# Designing a minibinder for a Rickettsiella DUF2750 domain-containing protein

Target sequence: MIVKCNKIISPVTKEDLGDKSLWLVKGNKYVILALDWSSKDGIEAYIQTEHYKEPRFISLNGFEFISQMIPSSWAIKIQELGDEKIITMLPASWSHDGFFEDVENQELKAIELFNKEVEQIYREESII

Starting binder: MIDQVLVNVSVPTGSDGPLSEEELARLLKKAREKALKKLRRRGYVADEDTDLSIRSMYQSGGKLYVRYRALVEPAN

Backbone model:
């Protein structure tokens, strides 16, 4: 799944920021690693950029879908928090307890698993 | 400028049983403090006034797992 950045939208003001971003470039394409939907926040995604090794969690407001191919490793996780429903699509191996906490804490096995799934997604999109 | 980041933390519950409202509030306070420390370590301005909302939460294996959405600025 690939998106193109047409506008950079502030998560706070919802305004077009023009070209003001540390990691997003207007006109660039990004590979989606995981996809979230919530009734409150709409469609959001994990992407990886060349400037940062860690993935960025962004709103897809102002983005255009270039490829809607679903990564073969993805599973669907549905959660409820109060009256809000949250739908997450991510590699099934990332769904175990504490995985993202372990990645954030630079746990070697979690990082290896993270990178393995990223590499697989990139292969399926014929990027590598 | 304001950045949107996810922060994932866990705190021990002491049991796998249901949490009372008071126990949950106490654990969420600890989880929030842990998330703020992680955000500061990652180079963000993070304090008591930081916009930090729960995106998901569940209990498993004697821990409460909390995923926060943070709206934060770089410290420099």
């Amino acid at each position: 799944m690939i998106v193109k950045c047409n506008k950079i939208i502030s998560p706070v003001t919802k305004e077009d920021l023009g070209d003001k971003s540390l990691w997003l470039v207007k006109g660039n394409k990004y590979v989606i690693l995981a996809l979230d939907w919530s009734s409150k926040d709409g469609i959001e995604a994990y992407i990886q950029t060349e400037h940062y090794k860690e993935p960025r969690f962004i709103s897809l407001n102002g983005f255009e879908f270039i490829s809607q191919m679903i990564p073969s490793s993805w599973a669907i996780k549905i959660q409820e928090l109060g009256d809000e429903k949250i739908i997450t699509m991510l590699p099934a191996s990332w769904s175990h307890d504490g995985f993202f906490e372990d990645v954030e804490n630079q746990e070697l096995k979690a990082i290896e698993l993270f990178n393995k799934e990223v590499e697989q997604i990139y292969r399926e999109e014929s990027i590598i | 400028m304001i950045d949107q980041v996810l922060v994932n933390v866990s705190v021990p519950t002491g049991s796998d049983g249901p949490l009372s409202e008071e126990e949950l509030a106490r654990l969420l306070k600890k989880a929030r403090e842990k998330a703020l420390k992680k955000l500061r370590r990652r180079g963000y301005v993070a304090d008591e006034d930081t916009d930090l909302s729960i995106r998901s939460m569940y209990q498993s294996g004697g821990k409460l797992y909390v995923r926060y959405r943070a709206l934060v600025e770089p410290a420099n």

All structures and binding outcomes here are computed, not measured.

## The binder's strands

Problem: Relative to the starting design, is Val9Lys+Tyr65Leu predicted to bind more tightly or more loosely?

Solution: Far more loosely. In the binder, first-strand Val9 grazes target Glu101, and third-strand Tyr65 rests on target Asp97 and Gly98. The variant has no reliable pose, so contacts cannot show which swap hurts. The start remains the incumbent, the best design so far.

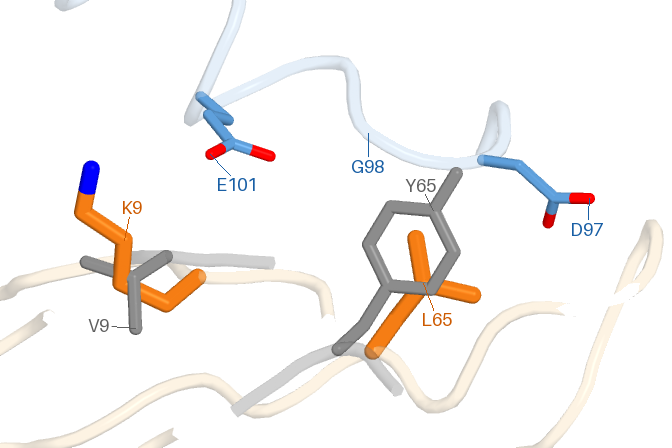
Tyr65Leu+Val9Lys near target Asp97, Gly98 and Glu101, with old side chains gray, new ones orange and target residues blue. Here and below, any dashes link polar atoms that lie close in one sampled model; the description keeps to bonds found in a majority of the models.

Problem: What is the expected affinity change for Val5Arg+Leu6Arg+Arg55Lys?

Solution: A decrease. On the first strand, Arg6 trades leucine's contact with target Tyr46 for salt bridges to target Asp36 and Glu44, but Arg5 brings positive charge beside target Arg56, a plausible repulsion. Second-strand Lys55 bridges only target Asp41, where arginine also reached Asp36 and Glu44.

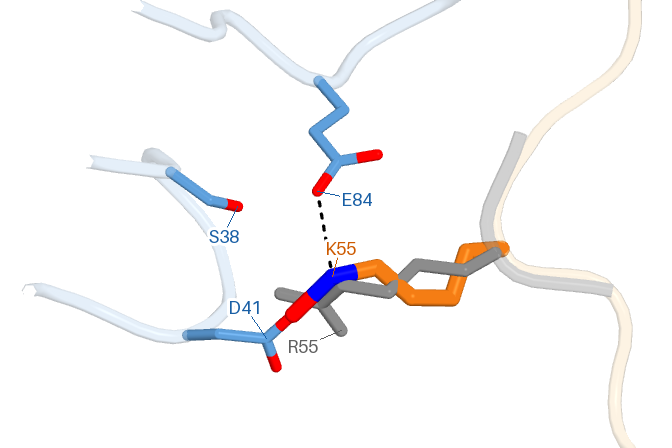
Arg55Lys near target Ser38, Asp41 and Glu84, with the old binder overlaid on the new pose.

Problem: Is Leu6Arg+Arg55Lys+Ser56Asn predicted to lose or gain affinity?

Solution: It gains, becoming the incumbent. Arg6 again bridges target Asp36 and Glu44, while Lys55 pairs with target Asp41 and Glu44. Second-strand Asn56 hydrogen-bonds to target Gln79, which serine only brushed, and touches target Ile86. The contrast with the previous step may reflect adding Asn56, omitting Arg5, or both.

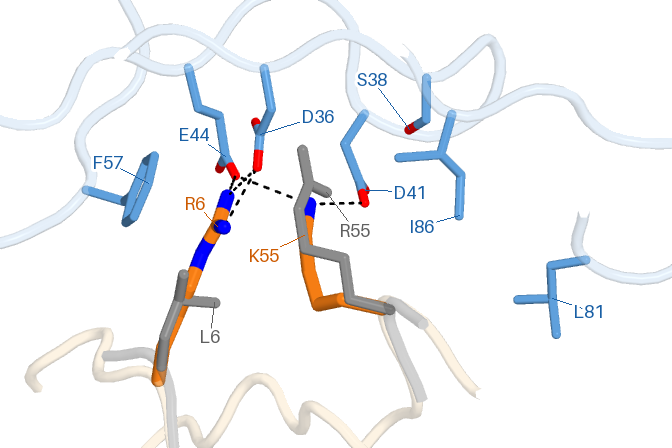
Arg55Lys+Leu6Arg near target Asp36, Asp41, Glu44 and Phe57.

## The binder's loops and helix, and neighboring strands

Problem: Against the incumbent, is Met1Phe+Ile2Leu+Arg6Ala a tighter or looser binder in the predictions?

Solution: Neither, so the incumbent stays. Ala6 touches target Phe57 but has no salt bridges. In the N-terminal loop, Leu2 loses isoleucine's contact with target Val12, while position 1 moves from target Trp23 to Lys20, Ser21 and Leu22. That packing, or binder Arg42's regained bridge to target Glu54, may compensate.

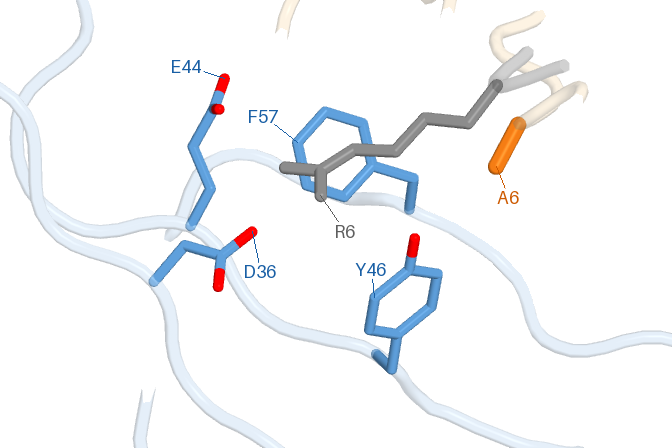
Arg6Ala near target Asp36, Glu44, Tyr46 and Phe57.

Problem: How is affinity expected to change with Tyr44Phe+Asn56Leu+Lys63Arg?

Solution: It increases, and these swaps carry forward. Leu56 gives up the hydrogen bond but lies against target Gln79 and Ile86, a surface that may suit a hydrophobic side chain. Loop residue 44, previously without a steady partner, skims target Arg56. Third-strand position 63 makes no lasting contact either way. No swap earns sole credit.

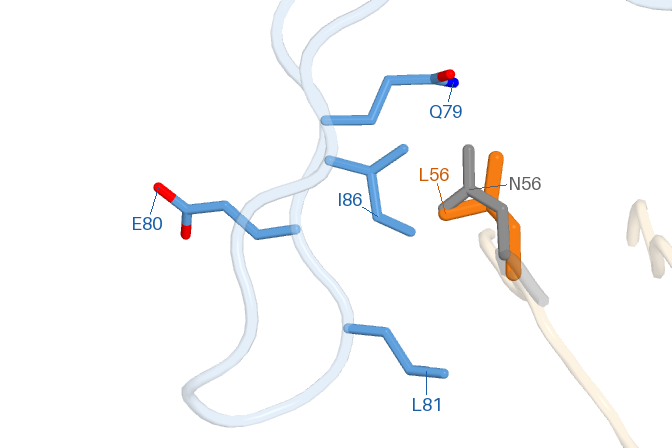
Asn56Leu near target Gln79, Leu81 and Ile86.

Problem: Does Arg42Phe+Arg69Ala lose or gain predicted affinity?

Solution: Neither, and the incumbent stands. On the helix, Phe42 exchanges a salt bridge with target Glu54 for packing on target Glu104. Third-strand Ala69 loses a hydrogen bond to the backbone of target Pro11. New hydrogen bonds from binder Arg41 to target Glu104 and Asn105 may offset this.

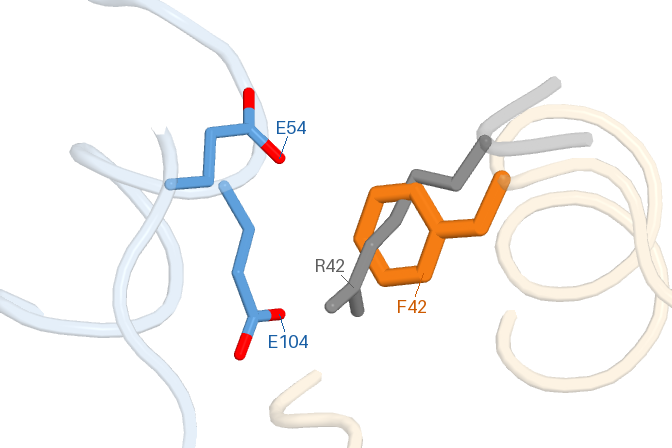
Arg42Phe near target Glu54 and Glu104.

## The first strand and the polar contacts around it

Problem: Is modelled binding tighter or looser with Asp3Lys+Gln4His+Arg69Lys?

Solution: Looser. Reversing the charge at first-strand position 3 removes a salt bridge to target Arg56 and a hydrogen bond to target Trp23. His4 loses glutamine's hydrogen bond to target Glu44. Lys69 bridges target Asp41 and Glu44, apparently without making up the difference.

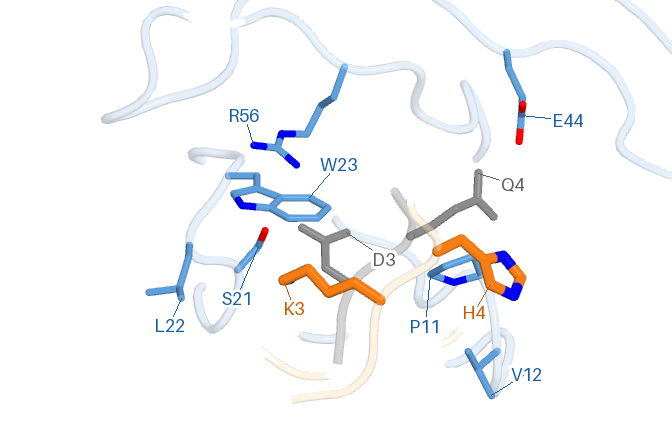
Asp3Lys+Gln4His near target Pro11, Trp23, Glu44 and Arg56.

Problem: What affinity change is expected from Arg6Asn+Ser10Asn+Lys38Met?

Solution: A decrease. Asn6 hydrogen-bonds to the backbone of target Phe57 but forfeits arginine's salt bridges. On the helix, Met38 loses lysine's bridge to target Glu104 and hydrogen bond to target Asn105. Asn10 preserves serine's bonds to target Glu101, so the lost positive charges are the likelier cause.

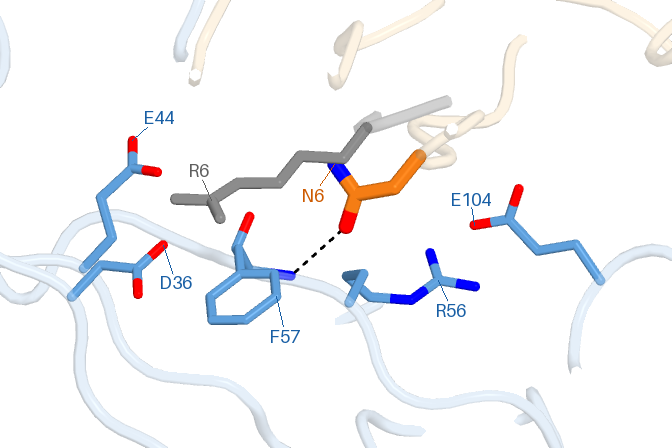
Arg6Asn near target Asp36, Glu44 and Phe57.

Problem: Would Met1Asn+Asn8Tyr be predicted to lose or gain affinity?

Solution: It roughly matches the incumbent, which stays. Asn1 lets go of target Leu17, Lys20 and Ser21. Tyr8 loses a side-chain hydrogen bond to target Glu104 but retains the backbone one and still packs against target Phe100, Glu101 and Glu104. Both positions seem tolerant.

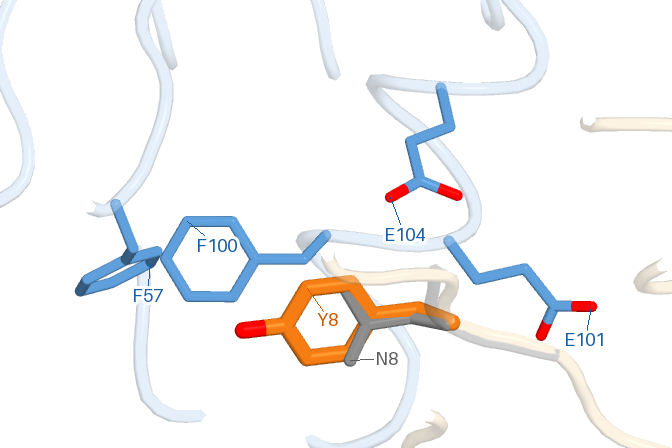
Asn8Tyr near target Phe100, Glu101 and Glu104.

## Around target Asp97 to Glu104

Problem: Should we expect tighter or looser binding from Lys34Gln+Ser60Leu+Tyr65Leu?

Solution: Much looser. On the helix, Gln34 loses the salt bridge to target Glu101. Second-strand Leu60 touches target Asp97 but cannot hydrogen-bond as serine did, and Leu65 withdraws from that aspartate, only grazing target Gly98 and Glu101. Both steps containing Tyr65Leu fare very poorly, suggesting the ring matters, though neither isolates it.

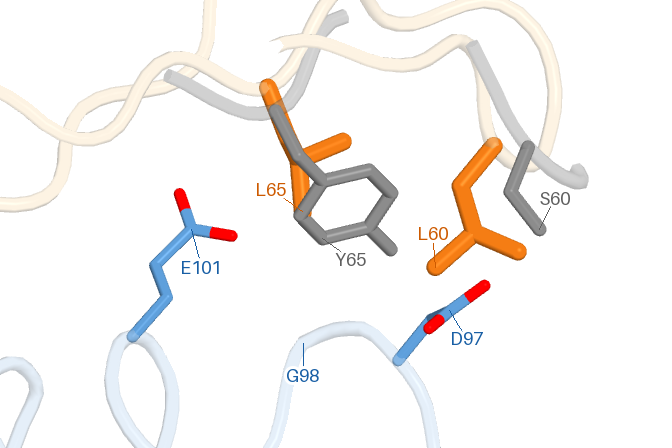
Tyr65Leu+Ser60Leu near target Asp97, Gly98 and Glu101.

Problem: What is the expected affinity change for Asp3Leu+Arg6Ala+Asn8Ala?

Solution: A decrease. Leu3 surrenders the bonds to target Trp23 and Arg56, Ala6 has no salt bridges, and Ala8 keeps its backbone bond to target Glu104 but loses side-chain contact. Arg6Ala was tolerated earlier, so its companions or the accumulated losses may be responsible.

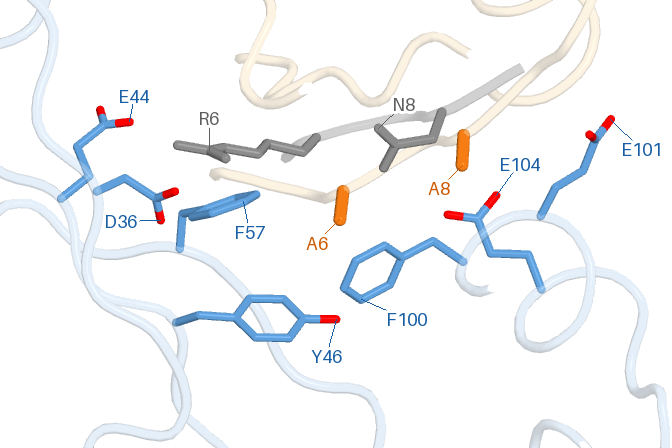
Asn8Ala+Arg6Ala near target Asp36, Glu44, Phe100 and Glu104.

## Around target Asp36, Asp41 and Glu44

Problem: Does predicted affinity fall or rise with Gln4Lys+Val7Ala?

Solution: It rises, giving a new incumbent. Where glutamine hydrogen-bonded to target Glu44, Lys4 bridges both Asp41 and Glu44 and adds a backbone bond to target Arg56. First-strand position 7 only skims target Glu104, before and after. Charge pairing is a likely explanation, although the swaps come together.

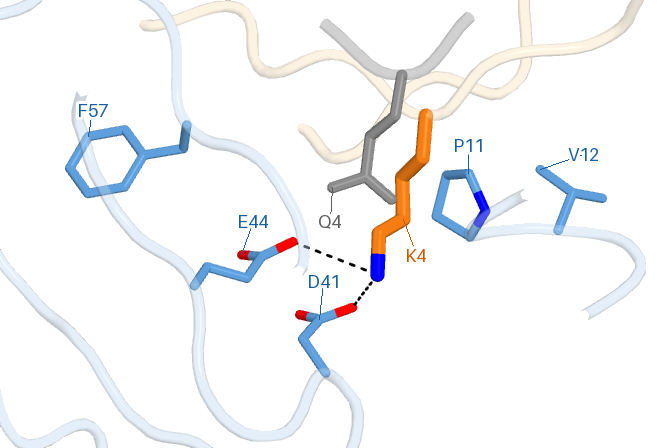
Gln4Lys near target Pro11, Asp41 and Glu44.

Problem: Is Arg6Glu+Arg42Asn predicted to bind more tightly or loosely than this incumbent?

Solution: More loosely. Glu6 puts negative charge beside target Asp36 and Glu44, probably turning attraction into repulsion. Asn42 also loses the helix's bridge to target Glu54.

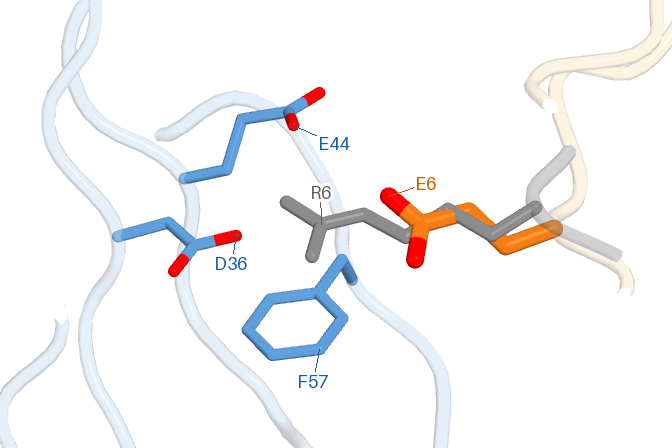
Arg6Glu near target Asp36, Glu44 and Phe57.

Problem: How should Arg6Ala+Ala7Asn change the computed affinity?

Solution: With a large decrease. Ala6 loses the salt bridges and scarcely reaches target Phe57, while Asn7 merely brushes target Glu104, as alanine did. Binder Lys4 also loses its backbone bond to target Arg56, hinting at a shifted strand. The contacts do not fully explain so steep a drop.

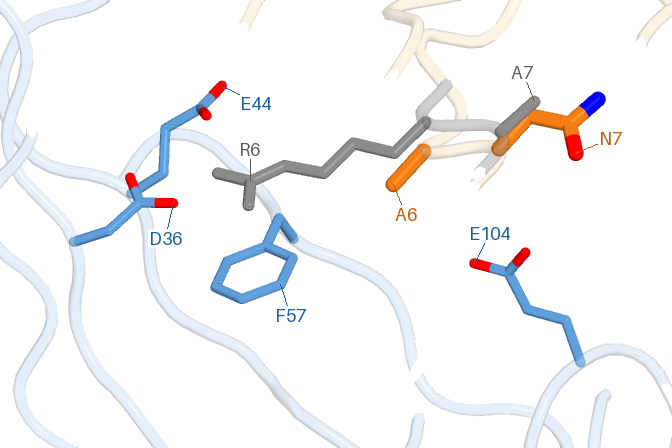
Arg6Ala+Ala7Asn near target Asp36, Glu44, Phe57 and Glu104.

Problem: Is Lys4Gln+Arg6Leu+Leu56Thr expected to lose or gain affinity?

Solution: It loses affinity. Gln4 hydrogen-bonds to target Glu44 and Leu6 nestles against target Tyr46 and Phe57, but neither can form salt bridges. Thr56 still touches target Gln79 and Ile86, so the missing charges seem the better explanation.

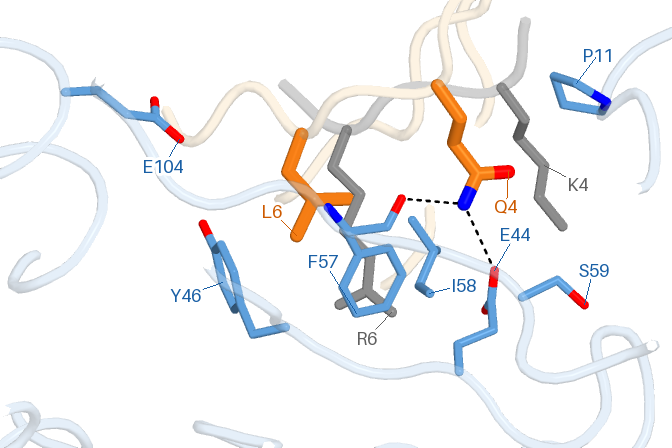
Lys4Gln+Arg6Leu near target Pro11, Glu44, Tyr46 and Phe57.

Problem: Does Ser60Tyr+Arg69Tyr tighten or loosen modelled binding?

Solution: It loosens it. Tyr60 leans on target Asp97 without serine's hydrogen bond. Tyr69 exchanges a salt bridge with target Asp41 for packing and a hydrogen bond to target Glu44. Since Arg69Ala was tolerated earlier, position 60 or the added bulk may be the cause.

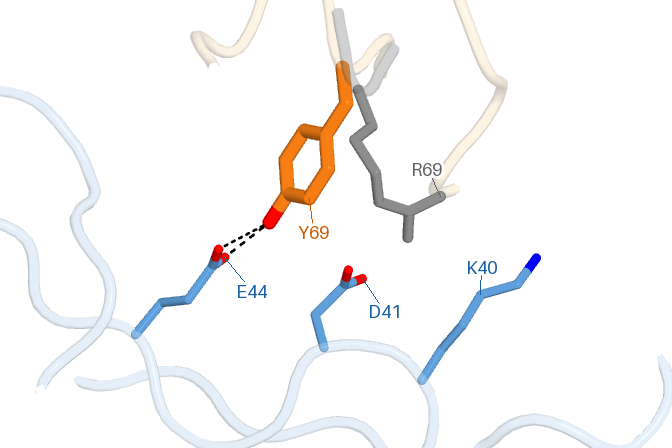
Arg69Tyr near target Lys40, Asp41 and Glu44.

## What this target wants

The best design carries Gln4Lys+Leu6Arg+Val7Ala+Tyr44Phe+Arg55Lys+Ser56Leu+Lys63Arg. It is predicted to bind far better than the start, with a confidently modelled interface.

Final binder: MIDKVRANVSVPTGSDGPLSEEELARLLKKAREKALKKLRRRGFVADEDTDLSIKLMYQSGGRLYVRYRALVEPAN

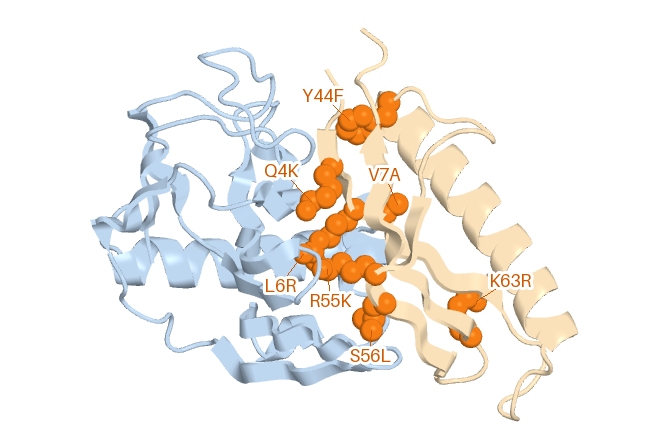
The final complex, with the target pale blue, the binder pale orange and side chains that differ from the start as orange spheres.

The predictions favor positive side chains facing the target's acidic patches: binder Lys4, Arg6 and Lys55 around target Asp36, Asp41 and Glu44, and binder Lys34 and Lys38 at target Glu101 and Glu104. Opposite target Arg56, they favor negative charge, supplied by binder Asp3.

They also favor hydrophobic binder Leu56 against target Gln79 and Ile86, and small, hydrogen-bonding Ser60 with aromatic Tyr65 at target Asp97. Binder positions 8 and 10 hold target Glu104 and Glu101 partly through backbone bonds, while positions 1, 42 and 69 tolerate some change.

The predictions argue against like-charge neighbors, as with binder Arg5 or Glu6, against leucine at 65, and against stripping several polar contacts at once. Because every step combines swaps, each single-position preference remains an inference.